# Replacements in a minibinder against an Alba-like protein

The target is a DNA/RNA-binding protein Alba-like domain-containing protein from the yeast Zygosaccharomyces; the sequence used here may be one domain of it. Its binding site spans a helical surface and the neighboring strands.

Target sequence: MSTVEYRNNETGLQLSNYSECLKFIQEHVVPDMLTGSIPNHEMSYRKVTKNDSIRRMIDRLQSESTPTICVFSYGPHIQKMLSILEIYTKTMYKENKSVKLHQWNKLNWFVNKVESCNELIHTRRRVPILVVIIERDDDQQTSKVQLESKGFTRQS

Starting minibinder, 86 residues: NKAKELLEAINKLFERLAENPKALEILIKLHRKFVKFQALAVRNGEDEDEIVEEFSEGDRDYVKDLLSYFPGSDDGEIDSLLKSLQ

Co-folded model of the target and the binder:
């Protein structure tokens, strides 16, 4: 039996339930990481799982109307998320060479406590959560300072 | 094929990023080598999930740097793949 914790509190999540884990990240983890740095009406949110189609996700990202997109995933879903982000960026630059996109990355984690068949042995493994902020406008020094102060690093 | 096996090993490292978050940027750079085939498949309407990319000699430096962040865990599988790239 396993239990999933965030910030030392039990969440009631199962890691295999992608929709519940991603909902929790959007509702609790992302707000903790941003602490009101970007107004809600300026940000769209995109959950990613390993089963998502890259083409469909790029179409969704291109259709977002807000200047900032928050893209996030956890554990085994992170690789697909990074593929989508890289292809999205290249596609945008191919379509318009003067577009400026800035990517900011920050890790967080769940703790997964796994009880062995002998209940005297428990293992704790950290499961990564990756949160990425894409800024589509060259919005200035202010956004950069706010994201860096929250521990985000710019992707070079 | 060797590139597919290395991609699977890299996916395991993404799962371990919480153990060593400093590796994130290097892991992203290595992953970019796999992405260019996925990008081509997306443009051509092909199956984007089965693309395999060949590694160059320059990619070995990224993999060596990356492994320095993950000593001692499941290294046999990854180390074997690294040696196959030489």
């Amino acid at each position: 039996m396993s239990t999933v914790e965030y910030r030392n509190n039990e969440t009631g999540l199962q890691l295999s339930n992608y929709s519940e884990c991603l909902k929790f990240i959007q509702e609790h983890v992302v707000p903790d990481m941003l602490t009101g740095s970007i107004p809600n009406h300026e940000m769209s949110y995109r959950k990613v799982t390993k089963n998502d189609s890259i083409r469909r996700m790029i179409d969704r990202l291109q259709s977002e109307s807000t200047p900032t997109i928050c893209v996030f995933s956890y554990g085994p879903h992170i690789q697909k998320m990074l593929s989508i982000l890289e292809i999205y960026t290249k596609t945008m630059y191919k379509e318009n060479k003067s577009v400026k996109l800035h990517q900011w990355n920050k890790l967080n984690w769940f703790v997964n406590k796994v009880e062995s068949c002998n209940e005297l042995i428990h293992t704790r493994r950290r499961v990564p959560i990756l949160v990425v902020i894409i800024e589509r406008d060259d919005d200035q020094q202010t956004s950069k300072v706010q994201l860096e102060s929250k521990g985000f690093t710019r992707q070079s | 094929n060797k590139a597919k096996e290395l991609l699977e090993a890299i996916n395991k490292l993404f799962e371990r990023l919480a153990e060593n978050p400093k590796a994130l940027e290097i892991l992203i750079k290595l992953h970019r080598k796999f992405v260019k085939f996925q990008a081509l498949a997306v443009r051509n309407g092909e199956d984007e999930d089965e693309i395999v990319e060949e590694f160059s000699e320059g990619d070995r430096d990224y993999v060596k740097d990356l492994l320095s962040y993950f000593p001692g865990s499941d290294d046999g599988e990854i180390d074997s793949l690294l040696k196959s790239l030489q």

On the target's helices, nonpolar I54, I78, L82 and I87 lie among polar Q79 and S83 and charged K80 and E86. Its strands present L107, W109, R126 and P128. The starting binder meets this site mainly through helices 1 and 2, with acidic residues from helix 3 joining in.

All structures and binding effects here are model predictions, not experimental findings. Each trial makes replacements in the template, the best design so far. Target residues are labeled as such; all others belong to the binder.

## Trial 1: A18G, L24I and A39V

The combination of A18G, L24I and A39V ranks far worse than the starting template. Originally, A18 in helix 1 rests against target R126 and P128, while L24 and A39 in helix 2 meet target L107 and I87, respectively. The variant cannot be placed reliably on the target. Glycine and beta-branched residues suit helices less well, which may contribute.

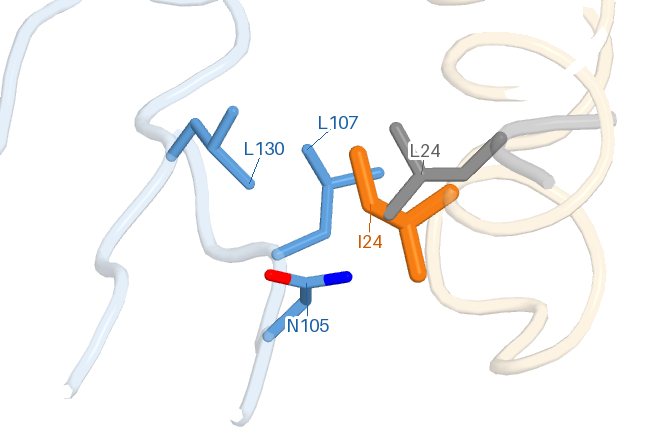
L24I is shown with target N105, L107 and L130, with the old side chain gray, the new one orange and target residues blue. These views use one predicted model apiece and draw its polar contacts as dashes; the text follows the consensus of the predictions, so the two can differ.

## Trial 2: F14T, A18P and A39I

With F14T, A18P and A39I, predicted binding is essentially unchanged, and the template stays. In helix 1, F14 covers target I78, Q79 and L82, whereas the smaller threonine reaches only the first. P18 grazes target L107 and W109, and I39 keeps the contact with target I87. A new salt bridge from E19 to target R126 may help offset contacts lost around target I54.

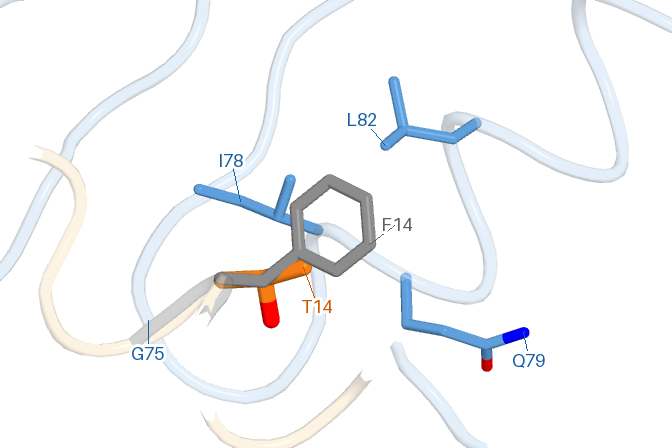
F14T is shown with target I78, Q79 and L82.

## Trial 3: R32Y and A39E

R32Y with A39E is predicted to be harmful. In helix 2, R32 forms a salt bridge with target E86, and A39 touches target I87. No dependable pose emerges for the variant, but removing a positive charge and adding a negative one near a target glutamate is plausibly unfavorable.

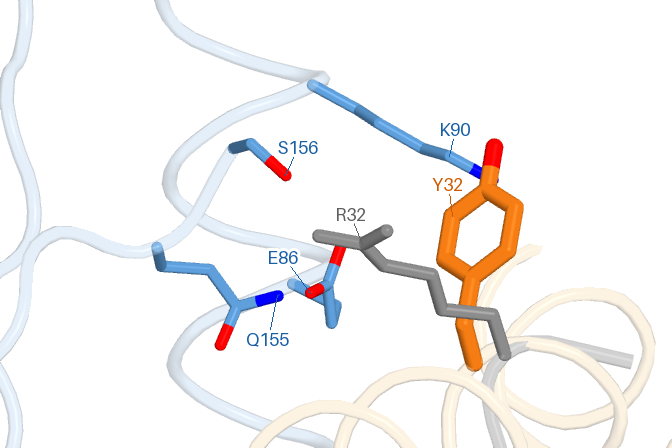
R32Y is shown with target E86, K90 and Q155.

## Trial 4: H31V and V42W

The pair H31V and V42W scores below the template. On helix 2, H31 hydrogen-bonds to target Q79 and S83, and V42 lies against target I54 and R55. Valine cannot supply histidine's hydrogen bonds, and tryptophan needs more room than valine. With the new pose uncertain, either could be responsible.

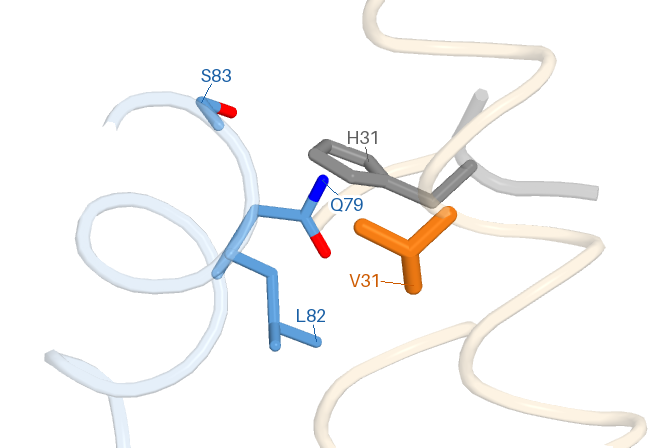
H31V is shown with target Q79, L82 and S83.

## Trial 5: I10K, F14T and Y69F

I10K, F14T and Y69F together improve predicted binding, and all three enter the template. In helix 1, I10 has no persistent partner, while the longer K10 just reaches target Q79. T14 retains target I78 and Q79 but gives up target L82. Position 69, in helix 4, makes no lasting target contact before or after. These modest changes do not clearly explain the gain.

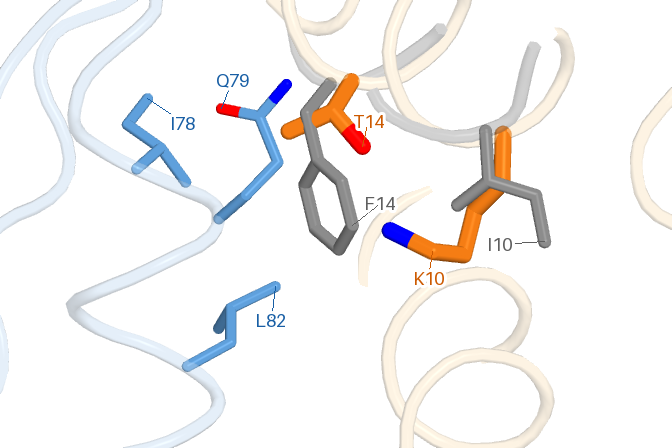
F14T and I10K are shown with target I78, Q79 and L82.

## Trial 6: A18L

A18L alone greatly reduces predicted binding. A18 nestles against target W109, R126 and P128, and the leucine variant has no reliable placement. Leucine's chemistry suits this largely nonpolar patch, so its bulk may be the difficulty, given how this template sits.

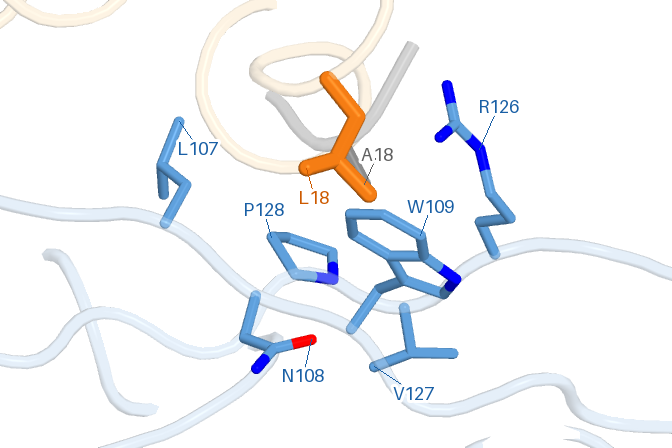
A18L is shown with target L107, W109, R126 and P128.

## Trial 7: T14D, P21F and L27F

The set T14D, P21F and L27F is predicted to be very damaging. In the template, T14 touches target I78 and Q79, loop residue P21 meets target L107, and L27 in helix 2 brushes target L82. The new contacts are uncertain. A charge beside nonpolar target I78, a looser loop and crowding by aromatic rings are all possible causes.

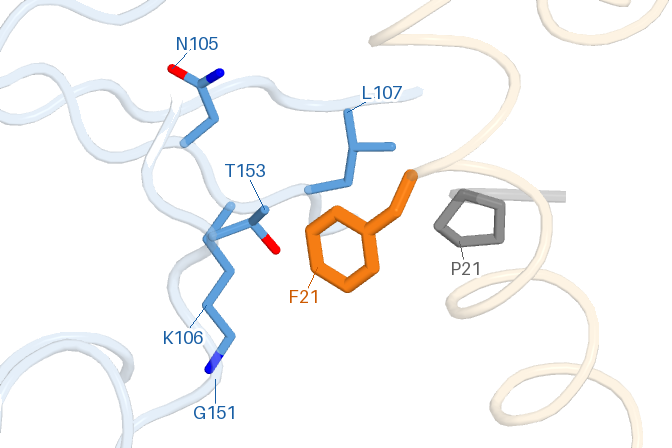
P21F is shown with target N105, L107 and T153.

## Trial 8: H31I

On its own, H31I scores far below the template. H31 leans on target L82 and hydrogen-bonds to both the side chain and backbone of target S83. Isoleucine can make neither bond, and the variant finds no convincing pose, suggesting that this template relies on that polar anchor.

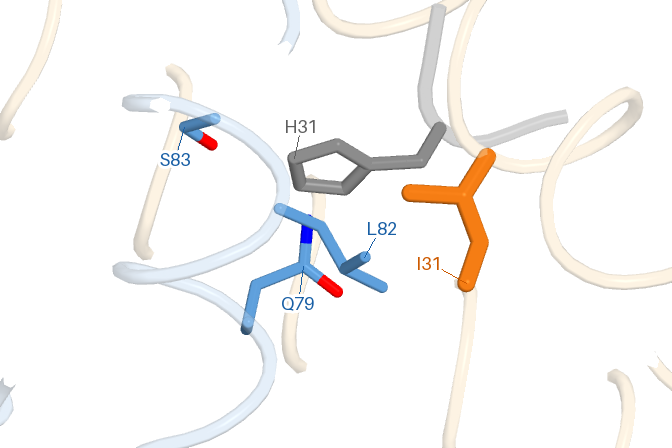
H31I is shown with target Q79, L82 and S83.

## Trial 9: A18L and L81F

A18L with L81F ranks far worse than the template. L18 keeps alanine's partners and adds target L107, while T14 loses target Q79. Position 81, in helix 5, has no stable target contact with either side chain. Touching more of the strands is evidently not enough, and the contacts leave the size of the drop unexplained.

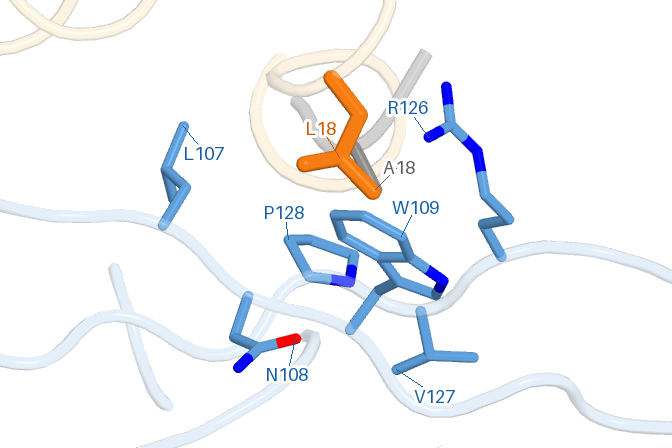
A18L is shown among target L107, W109, R126 and P128.

## Trial 10: R32E and E48D

R32E and E48D sharply reduce predicted binding, leaving the pose unresolved. R32E puts a like charge where there was a salt bridge to target E86. E48, in helix 3, lies against target I54 and hydrogen-bonds to its backbone, which the shorter aspartate may fail to reach.

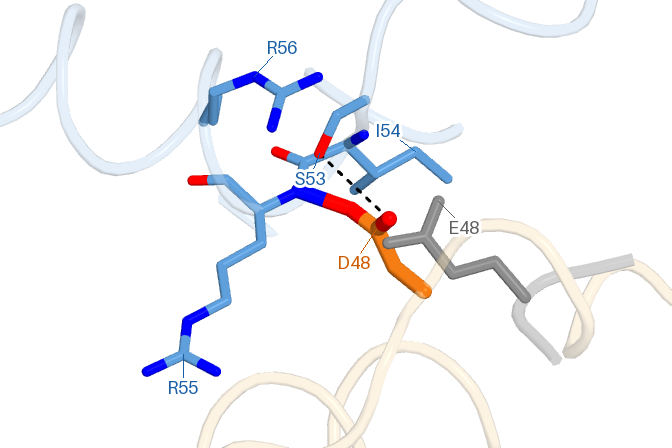
E48D is shown with target S53, I54 and R55.

## Trial 11: I28F and R32N

Together, I28F and R32N are predicted to be very harmful. In the template's helix 2, I28 contacts target Q155 and R32 pairs with target E86. The ring may crowd its neighbors, and short, neutral asparagine cannot keep the salt bridge, but there is no trustworthy pose to separate these explanations.

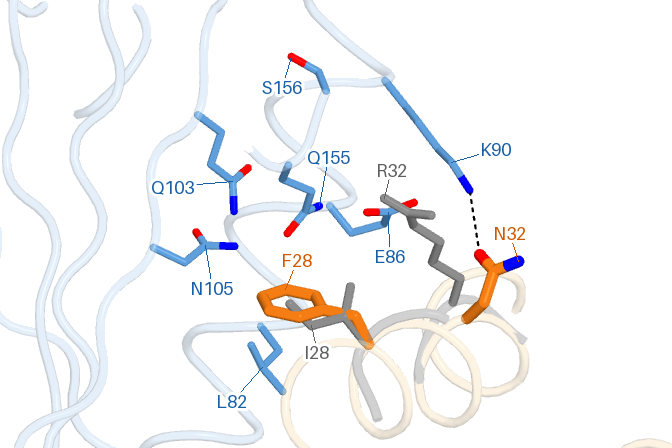
I28F and R32N are shown with target L82, E86 and Q155.

## Trial 12: T14A

The single replacement T14A ranks far worse than the template. Threonine contacts target I78 and Q79; alanine keeps only the latter, and the binder shifts. Threonine's extra bulk against target I78 probably helps seat helix 1 in this template.

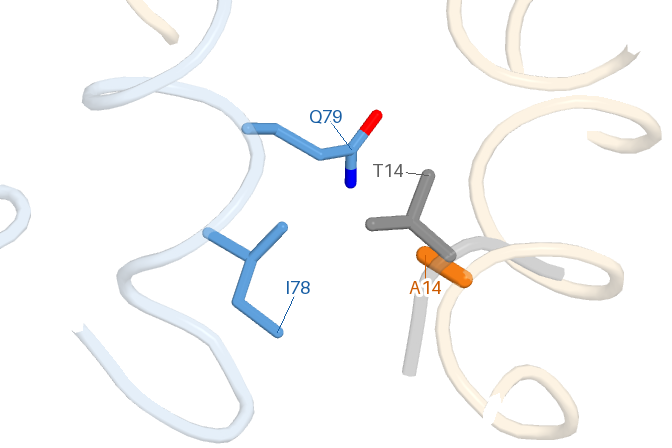
T14A is shown with target I78 and Q79.

## Trial 13: T14Y and A39I

T14Y with A39I scores far below the template. The contacts of T14 with target I78 and Q79, and of A39 with target I87, give way to an uncertain pose. Size alone is a weak explanation, since the starting design accommodates F14 and trial 2 tolerates I39. Tyrosine's hydroxyl or the changed surroundings may matter.

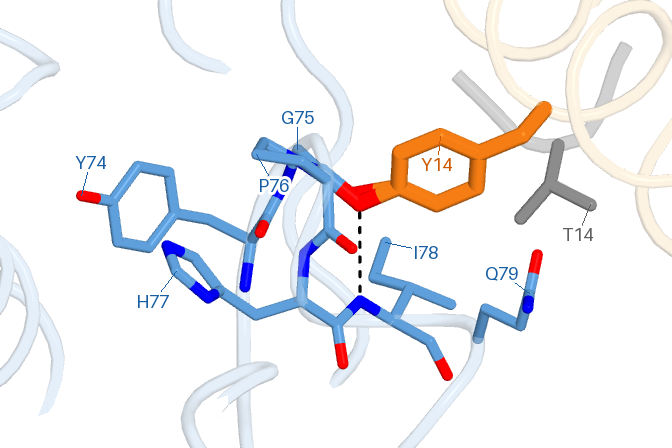
T14Y is shown with target P76, I78 and Q79.

## Trial 14: L27I

L27I is predicted to be helpful and joins the template. Both side chains only brush target L82, and T14 loses its contact with target Q79. The interface offers no clear reason for the improvement; the different branching may adjust packing within the binder.

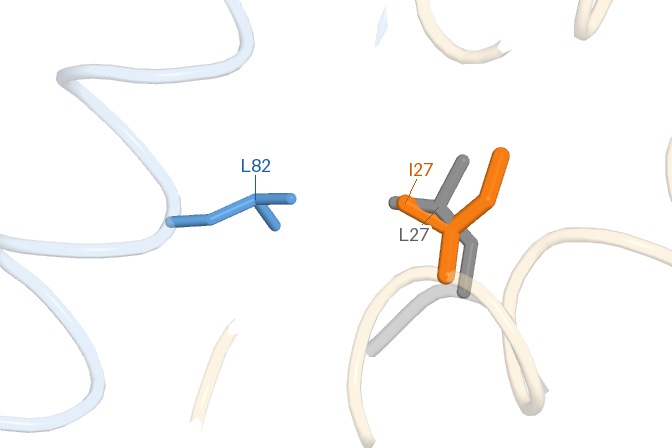
L27I is shown with target L82.

## Trial 15: R32H and Q38M

With R32H and Q38M, predicted binding is greatly improved, and both are carried forward. H32 still lies against target E86, with a hydrogen bond in place of the salt bridge. Farther along helix 2, Q38 touches target I54 and hydrogen-bonds to target S83, whereas M38 has no lasting target partner.

The binder also moves. N11 now hydrogen-bonds to target Q79 and E19 to the backbone of target R126, while E15 leaves target G75 and P76, and R16 approaches the like charge of target R125. The gain may come from this overall reseating, though neither replacement can be credited alone.

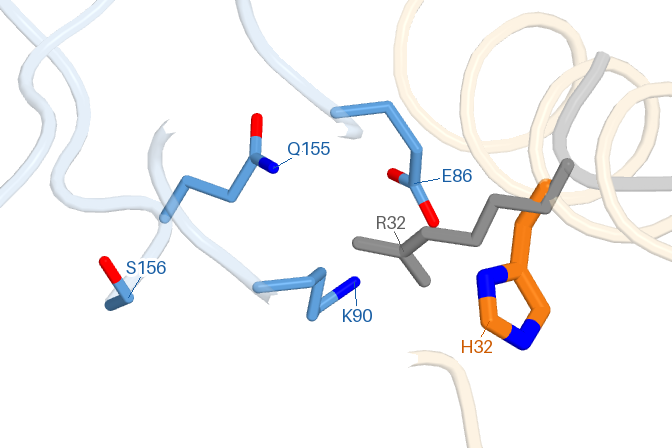
R32H is shown with target E86, K90 and Q155.

## Trial 16: L81K

L81K ranks worse and is not kept. In the current template, L81 rests on target T91; lysine instead just reaches target K94. S84 also loses target T91, F69 loses target I54, and E19 loses its bond to target R126, although the S68 backbone gains one to target R55. Trading nonpolar packing for a positive charge near another lysine probably unsettles helix 5.

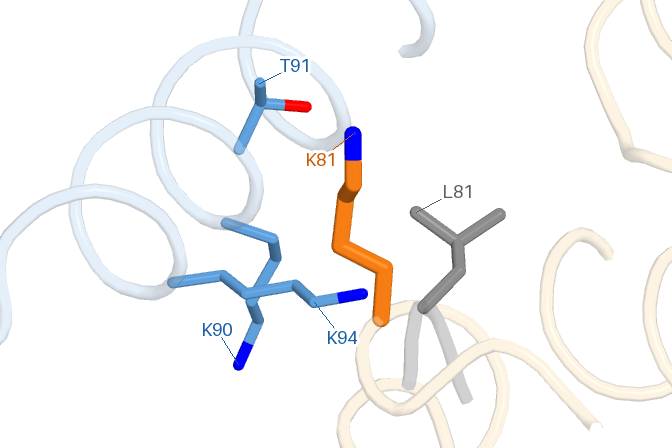
L81K is shown with target K90, T91 and K94.

## Trial 17: A18L and H31I

A18L with H31I scores above the template, and both are kept. Where A18 touches target R126 and P128, L18 adds target L107 and W109, plus a backbone hydrogen bond to target R126. I31 gives up histidine's hydrogen bonds but stays against target L82 and S83. K10 takes over from N11 in bonding to target Q79, L24 gains target L130, and T14 leaves target I78. R16 also moves away from target R125.

Each replacement alone is predicted to be very damaging in the earlier template of trials 6 and 8. The reseating in trial 15 may make room for leucine and lessen the need for histidine's bonds, or the two replacements may depend on each other.

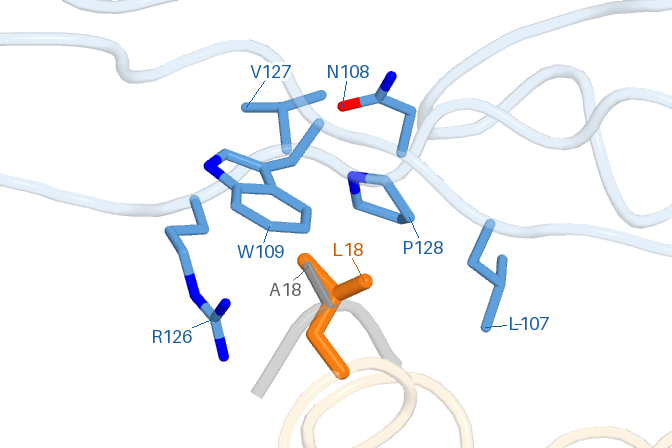
A18L is shown beside target L107, W109, R126 and P128.

## The final design

The design from trial 17 is the overall best and ranks far better than the start, with a confidently predicted interface. It carries I10K, F14T, A18L, L27I, H31I, R32H, Q38M and Y69F.

Final sequence: NKAKELLEAKNKLTERLLENPKALEIIIKLIHKFVKFMALAVRNGEDEDEIVEEFSEGDRDYVKDLLSFFPGSDDGEIDSLLKSLQ

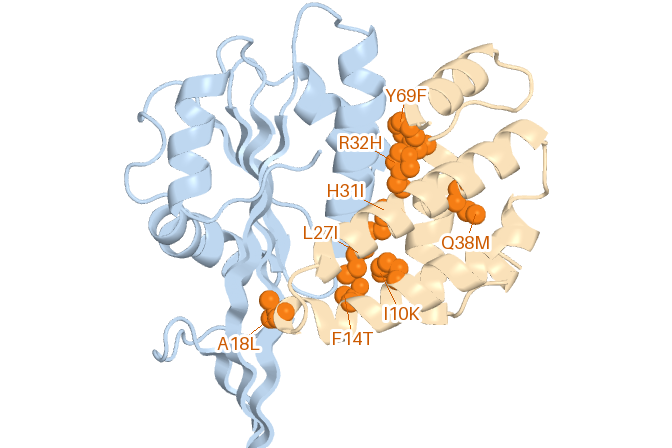
The final complex is shown with the target pale blue, the binder pale orange and side chains that differ from the start as orange spheres.

## What this target wants from a binder

The predictions favor broad nonpolar coverage. Leucines at 17, 18 and 24 cover the strands around target L107, W109, P128 and L130. Aliphatic I28, I31 and V35 follow the target helix from L82 to I87. L66 and aromatic F69 meet target I54, with the ring also reaching target R55, I58 and I87, while L81, S84 and L85 gather at target T91.

Polar partners complete the modelled interface: K10 for target Q79, H32 for target E86, Y62 for target S83 and D65 for target K80. At position 32, arginine and histidine both engage the glutamate, while the variants containing glutamate, asparagine or tyrosine rank worse, always alongside another replacement.

The predictions argue against lysine at 81 and, less directly, against acidic residues near target E86. In the earlier pose they favor threonine over alanine at 14, a small residue at 18 and hydrogen bonding at 31. Larger aliphatic side chains at 18 and 31 are favored only as a pair in the later template, so a preference seen in one pose should not be assumed to hold in another.